Interviewer: The target is a Tat pathway signal sequence domain protein from Thioalkalivibrio.

Target sequence: MHLPGRSIRILIAGLFVFGLSGNAAAEADPEISVQLNKLEADGDDCRAHLVLENALGEALESFQLDMVVFDKEGVIQRRTAVELAPLREGSTSVRAFRMPDTDCDGIGRILINEIAACEGPEGAIEGCVDRLEIESLADVPLIR

Starting minibinder sequence: DDRYERFYVYFRGRRFSFYARPGEEVVALLVDGSYLIFRYDDRDDIIYSRFYDAEKDKTYYYRFRRRR

Here is the predicted structure of the unmutated complex.
């Protein structure tokens, strides 16, 4: 599209765009946030509560994490595959998962080993690994 | 590790992707508190599984043939 006789306006609009690009501080914001919020004993099992924020600009129709649970000695206790979708665009969601035969007090740390799927309505979303922020409010670290 | 392989299991309309050695258990965790435990046996090329249905509080056993 051409904007006839508006070269000055285009340049000013281009400067606005450069100014907005200079405010690319938004690129420092997390676009997918995974928080380990709580570990809760449930009989012989451990229930993990995750809080998820989807700020990618599109829905997640699949978001699968390969997560590894280590005991306090650093030995692998559980290998898990966790589907966290659906996650609406712009949403915060809470997901609870039951890890069978797992003592919450015996967990030393939890590793996100891989994003096994990151898919929106148009298919795979590129760069989800680089757009992921993690944290833990439990006394068990969440690492990557 | 030269023995780790990627597996896909289709269950309840979802594809689960996991990376495991023969004999290693992997747990697929579902949002309703259900879970599915997989173990690949390379001797018969079958993925053995145990599914806990939290809604029914019941356990079921499935076998998945590995696609080639």
């Amino acid at each position: 599209m051409h904007l006839p006789g508006r070269s000055i306006r285009i340049l000013i609009a281009g400067l606005f765009v450069f100014g907005l690009s200079g405010n690319a501080a938004a690129e420092a914001d997390p676009e997918i946030s995974v928080q380990l919020n709580k570990l809760e004993a449930d009989g012989d099992d451990c229930r993990a509560h995750l809080v998820l924020e989807n700020a990618l600009g599109e829905a997640l129709e699949s978001f699968q994490l390969d997560m590894v649970v280590f005991d306090k000695e650093g030995v692998i206790q559980r290998r898990t595959a966790v589907e966290l979708a659906p996650l609406r665009e712009g949403s915060t969601s809470v997901r609870a998962f039951r890890m069978p035969d797992t003592d919450c007090d015996g967990i030393g740390r939890i590793l996100i080993n891989e994003i096994a799927a990151c898919e929106g309505p148009e298919g795979a979303i590129e760069g989800c690994v680089d757009r992921l922020e993690i944290e833990s409010l439990a006394d068990v670290p969440l690492i990557r | 590790d030269d023995r780790y392989e990627r597996f896909y299991v289709y269950f309840r309309g979802r594809r689960f992707s996991f990376y495991a050695r023969p004999g290693e258990e992997v747990v697929a965790l579902l949002v309703d508190g259900s879970y599915l435990i997989f173990r690949y046996d390379d001797r018969d090329d079958i993925i053995y599984s145990r599914f806990y249905d939290a809604e029914k509080d019941k356990t079921y056993y499935y076998r998945f043939r590995r696609r080639r």

Designer: All structures and binding outcomes here are computational predictions, and none has been measured.

Interviewer: Binder A28, in strand 3, grazes target A81. Is the A28→V variant worth synthesizing for tighter binding?

Designer: No, predicted binding is far worse, so the parent sequence stays. No reliable bound arrangement emerges, which alanine's light contact doesn't explain.

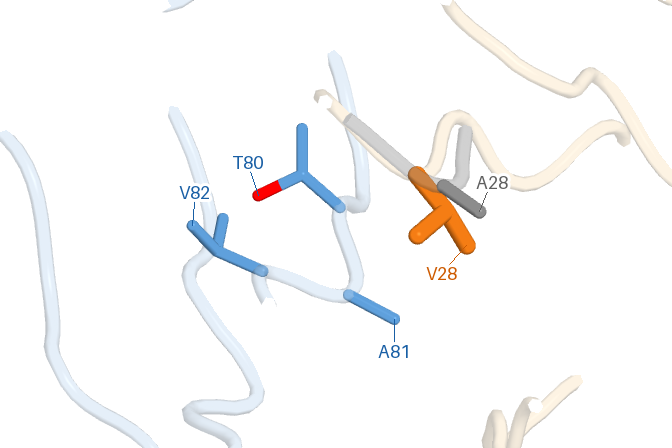
A28→V overlaid on the parent's pose, with the old side chain gray, the new one orange and target T80, A81 and V82 blue. Each close-up shows one of several predicted models, with close polar atoms joined by dashes; the text counts only contacts that most of the models share.

Interviewer: Binder L29, in strand 3, pairs its backbone with target A81 and nestles against T80, V82, F97 and M99. Does L29→Y improve or worsen binding?

Designer: It worsens predicted binding greatly, leaving no convincing complex. This mostly hydrophobic patch may not accommodate a larger ring with a polar tip.

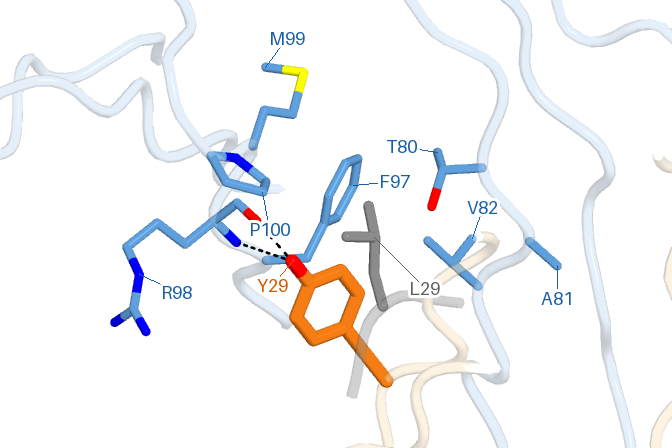
L29→Y beside target T80, V82, F97 and M99.

Interviewer: The backbone of binder R15, in strand 2, hydrogen-bonds to target Q64. Does R15→N weaken binding?

Designer: No, predicted binding looks unaffected, and the parent keeps R15. Asparagine makes the same bond, presumably because a backbone contact depends little on the side chain.

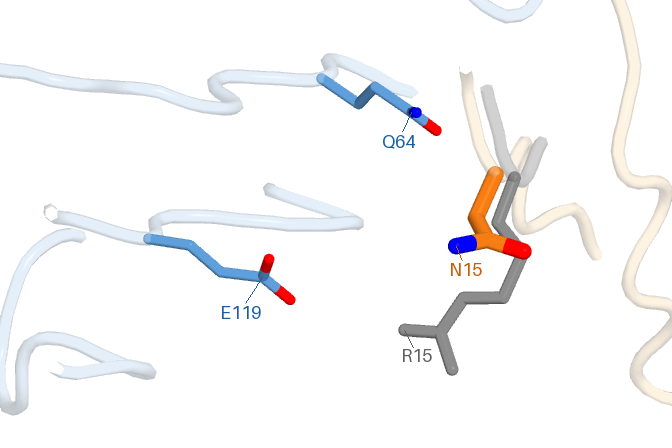
R15→N near target Q64 and E119.

Interviewer: Binder loop residue V31 rests against target R95 and F97. If the parent sequence acquires V31→S, which way does binding move?

Designer: Upward, in the prediction, so S31 is carried forward. Serine keeps both contacts, and a small polar group may suit a loop beside charged R95. Binder R14 also gains a salt bridge to target E83, while binder Y19 loses its backbone hydrogen bond to target R79.

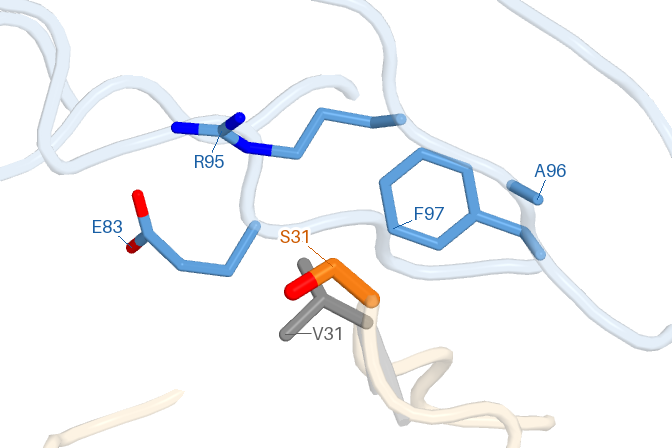
V31→S near target E83, R95 and F97.

Interviewer: Binder R6, in strand 1, forms a salt bridge with target E114. Would I regret ordering R6→E?

Designer: Probably, since modelled binding gets worse. Glutamate finds no lasting contact, likely because E114 repels it, and binder R14 loses its hydrogen bond to the backbone of target E61.

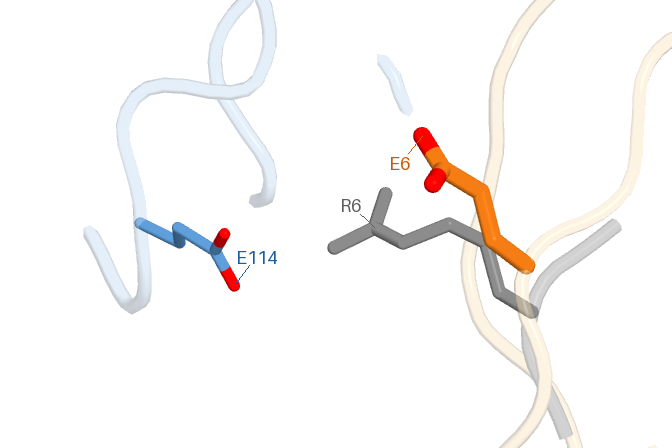
R6→E near target E114.

Interviewer: Binder F16, in strand 2, lies against target E83. How does the F16→S substitution alter the interaction?

Designer: The predicted interaction is greatly diminished, with no dependable placement of the binder. Serine may remove hydrophobic bulk that supports the binder's sheet.

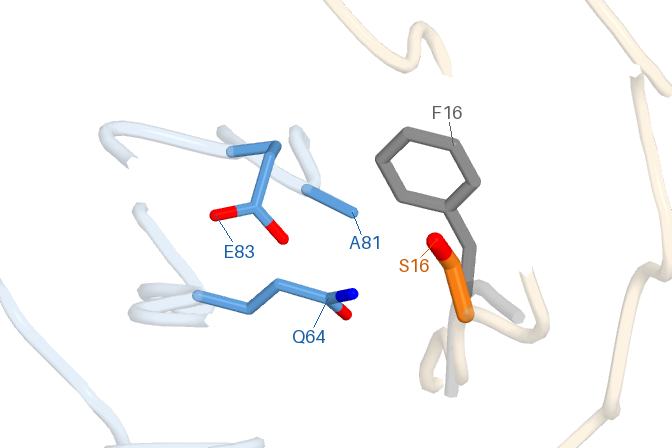
F16→S overlaid on the parent's pose, near target Q64, A81 and E83.

Interviewer: The parent therefore still has F16 against target E83. Is F16→L worth synthesizing?

Designer: Yes, predicted binding improves, and L16 joins S31 in the parent sequence. Leucine only brushes target Q64, but binder R6 gains a salt bridge to target D66. Binder E25 loses its bridge to target R78, and binder I37 eases off target P100. Leucine may keep the hydrophobic support while letting the sheet settle differently.

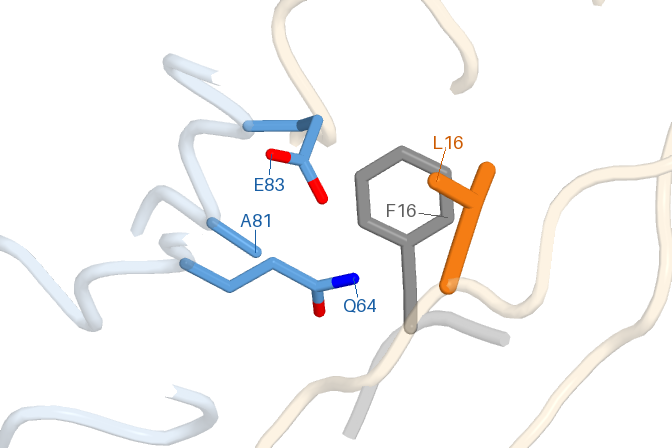
F16→L near target Q64, A81 and E83.

Interviewer: Binder F18, also in strand 2, has only glancing contact with target D66 and A81. Can you tell me whether F18→N helps or hurts?

Designer: It hurts badly in the prediction, and no credible complex forms. With so little direct contact, the ring probably matters for the binder's own packing.

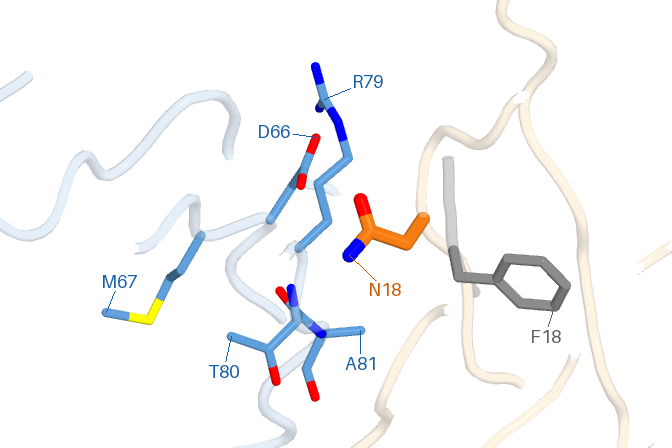
F18→N near target D66, R79 and A81.

Interviewer: Binder I37, in strand 4, now just reaches target P100. Does I37→W weaken binding?

Designer: Yes, predicted binding falls sharply, and the binder's placement becomes uncertain. Tryptophan may be too bulky for this edge of the interface.

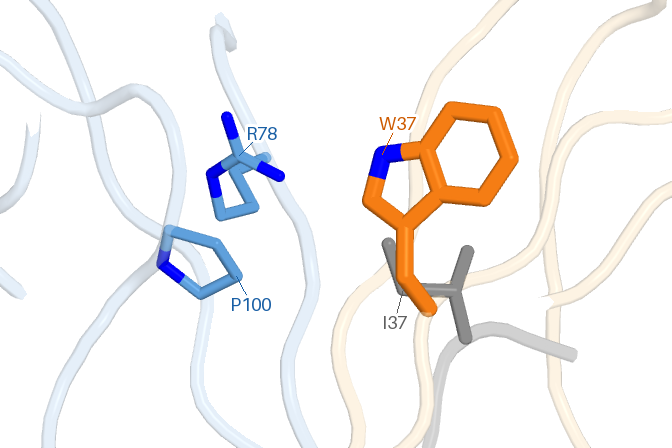
I37→W near target R78 and P100.

Interviewer: Binder G33, in strand 4, skims target A96 and R98. Where would binding go with G33→A?

Designer: Far downward, by the prediction, with no well-defined complex. Glycine may permit a backbone shape or close approach that even a methyl group disrupts.

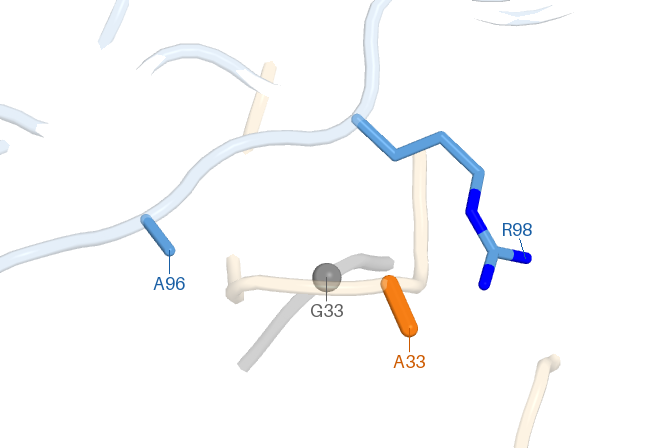
G33→A near target A96 and R98.

Interviewer: Binder L29 still sits against target T80, V82, F97 and M99, and its backbone now pairs with both A81 and E83. Is L29→W an order I'd regret?

Designer: Probably, as computed binding is far worse and no reliable arrangement appears. As with tyrosine, a large ring seems to fit this patch poorly.

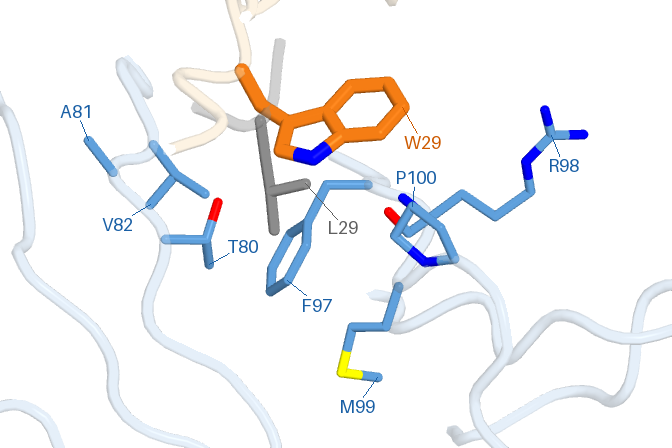
L29→W beside target T80, V82, F97 and M99.

Interviewer: Binder R6 now bridges to target D66 and E114 and leans on A116. What does R6→H do to the interaction?

Designer: The modelled interaction is diminished. Histidine, shorter and mostly uncharged, holds no steady contact, suggesting that these acids favor a long, positive side chain. Binder Y19 picks up contacts with target D66 and A116, while binder E24 loses its salt bridge to target R79.

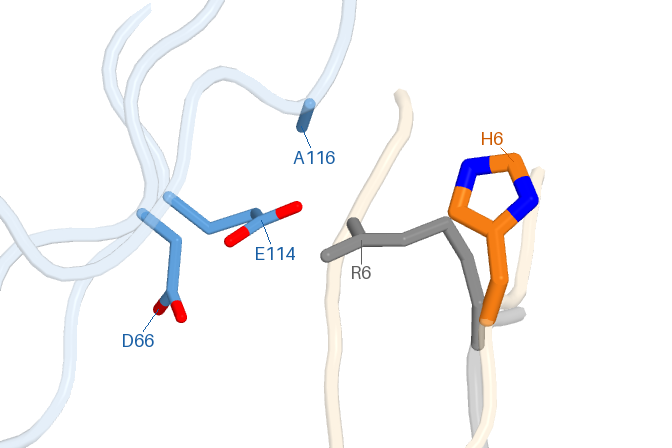
R6→H near target D66, E114 and A116.

Interviewer: Binder L16 only brushes target Q64. Is L16→A worth making for tighter binding?

Designer: No, it is expected to bind far worse, with no trustworthy bound structure. Together with serine, alanine suggests that this position needs hydrophobic bulk, probably for the binder's fold.

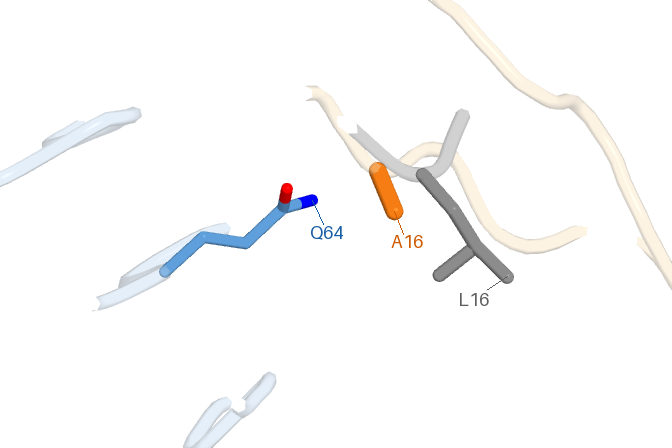
L16→A overlaid on the parent's pose, near target Q64.

Interviewer: Binder loop residue E25 lightly touches target R79. Does E25→D improve or worsen binding?

Designer: It worsens predicted binding greatly. Aspartate keeps that light touch, but binder V26 and L29 both lose contact with target T80. The shorter side chain may shift the loop leading into strand 3, though its own contacts don't explain the drop.

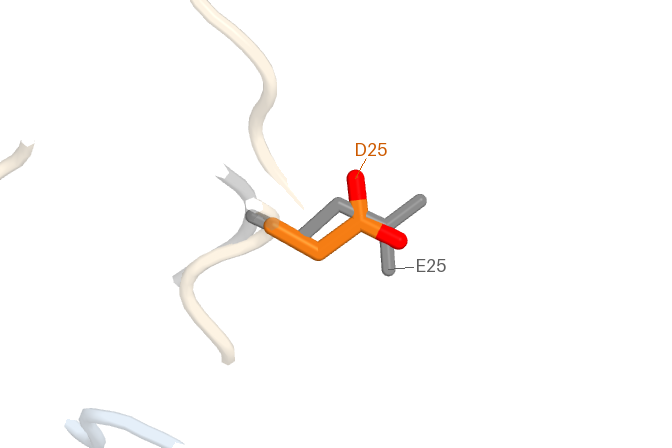
E25→D, with no target residue close enough to be drawn.

Interviewer: Binder A28 still grazes target A81, and the parent now carries F16→L/V31→S. Does A28→V weaken binding here?

Designer: No, it greatly strengthens predicted binding, and V28 enters the parent sequence. Valine still only grazes A81. Binder R14 gains a hydrogen bond to the backbone of target A85, while binder V26 loses contact with target T80. Valine suits strands, and the smaller L16 may now leave room for it, but neither earlier substitution is isolated as the cause of this reversal.

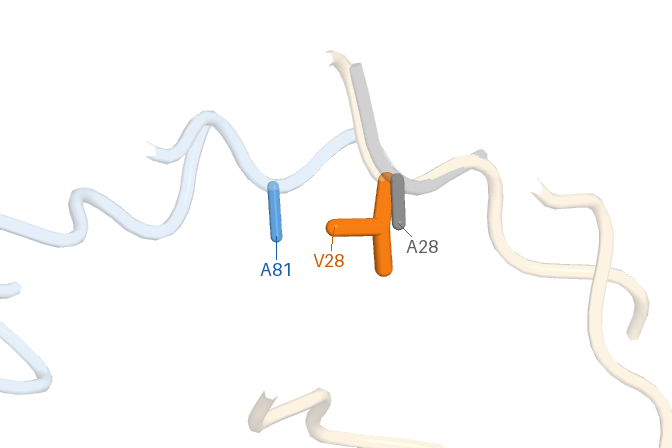
A28→V near target A81.

Interviewer: Binder R14, in strand 2, has that bond to target A85 and rests on E83. Which direction would R14→L move binding?

Designer: Downward, in the model. Leucine makes no persistent contact, and binder V26 comes off target R79. Arginine's reach and hydrogen bonding probably matter here.

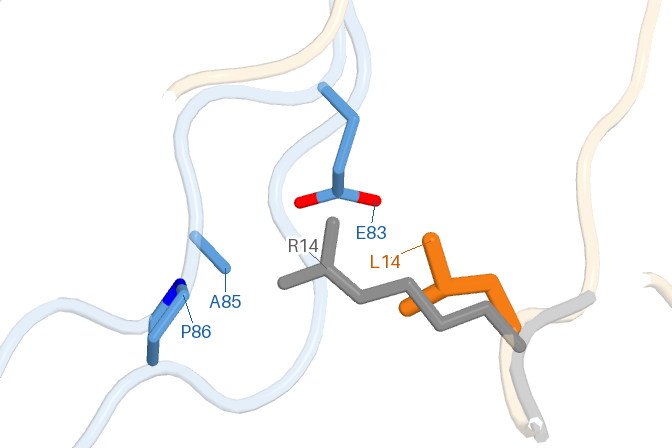
R14→L near target E83, A85 and P86.

Interviewer: Binder loop residue E24 forms a salt bridge with target R79. Would I regret ordering E24→F?

Designer: Probably, because predicted binding gets far worse. Phenylalanine finds no stable partner, binder Y4 loses its hydrogen bond to target R79, and binder R6 loses both salt bridges. Binder R6 and S17 instead make new contacts with target A116, suggesting that the interface shifts without the charge pair.

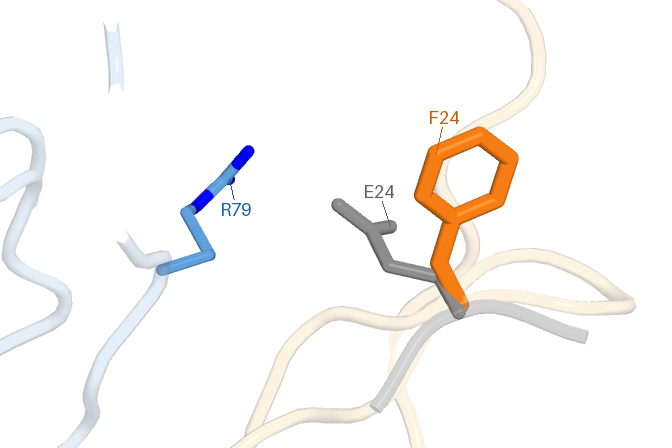
E24→F near target R79.

Interviewer: Binder L29 retains its backbone pairing and its contacts with target T80, V82, F97 and M99. State how L29→T alters the interaction.

Designer: The predicted interaction is greatly diminished. Threonine keeps the pairing and hydrogen-bonds to the backbone of target R98, but packs only against F97. Binder R14, V27 and S31 gain polar contacts, while binder R15 and E24 lose salt bridges and V26 leaves target R79. Threonine likely underfills the patch, and the added bonds don't compensate.

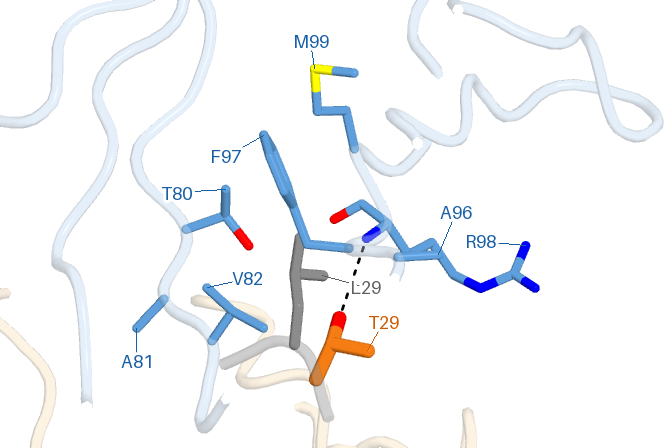
L29→T beside target T80, V82, F97, R98 and M99.

Interviewer: Which design comes out best overall?

Designer: The one carrying F16→L/A28→V/V31→S. It is predicted to bind far better than the start, with a confidently modelled interface.

Final sequence: DDRYERFYVYFRGRRLSFYARPGEEVVVLLSDGSYLIFRYDDRDDIIYSRFYDAEKDKTYYYRFRRRR

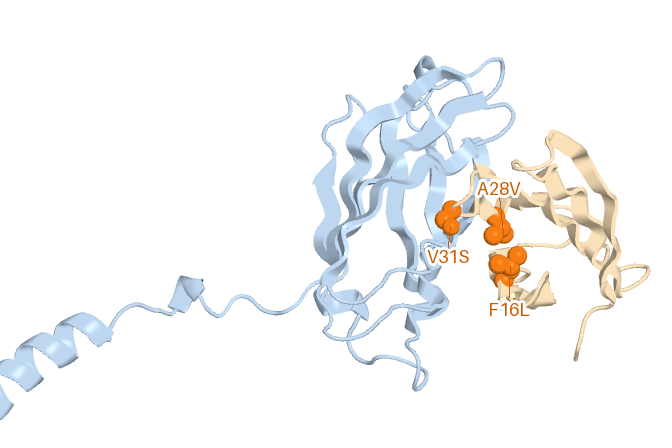
The final complex, with the target pale blue, the binder pale orange and the side chains changed by F16→L/A28→V/V31→S as orange spheres.

Interviewer: What does this target want from a binder?

Designer: The predictions favor strand pairing, with the backbones of binder V27 and L29 bonded to target R79, A81 and E83. Leucine at 29 suits the patch around target V82, F97 and M99 far better than tyrosine, tryptophan or threonine. Nearby, binder V27, Y35 and Y52 together cover target R78, R98 and P100.

Around that center, they favor complementary polar side chains: binder R6 for target D66 and E114, binder E24 for target R79, and binder R14 reaching target E83 and A85. Serine is preferred to valine at binder position 31, while position 15, bonded through its backbone, tolerates asparagine in the starting design.

Binder residues with little target contact matter too. The predictions favor leucine at 16, phenylalanine at 18, glutamate at 25 and, once L16 and S31 are present, valine at 28. They argue against small side chains at 16, asparagine at 18, added bulk at 33 or 37, and giving up the existing charges at 6, 14 or 24.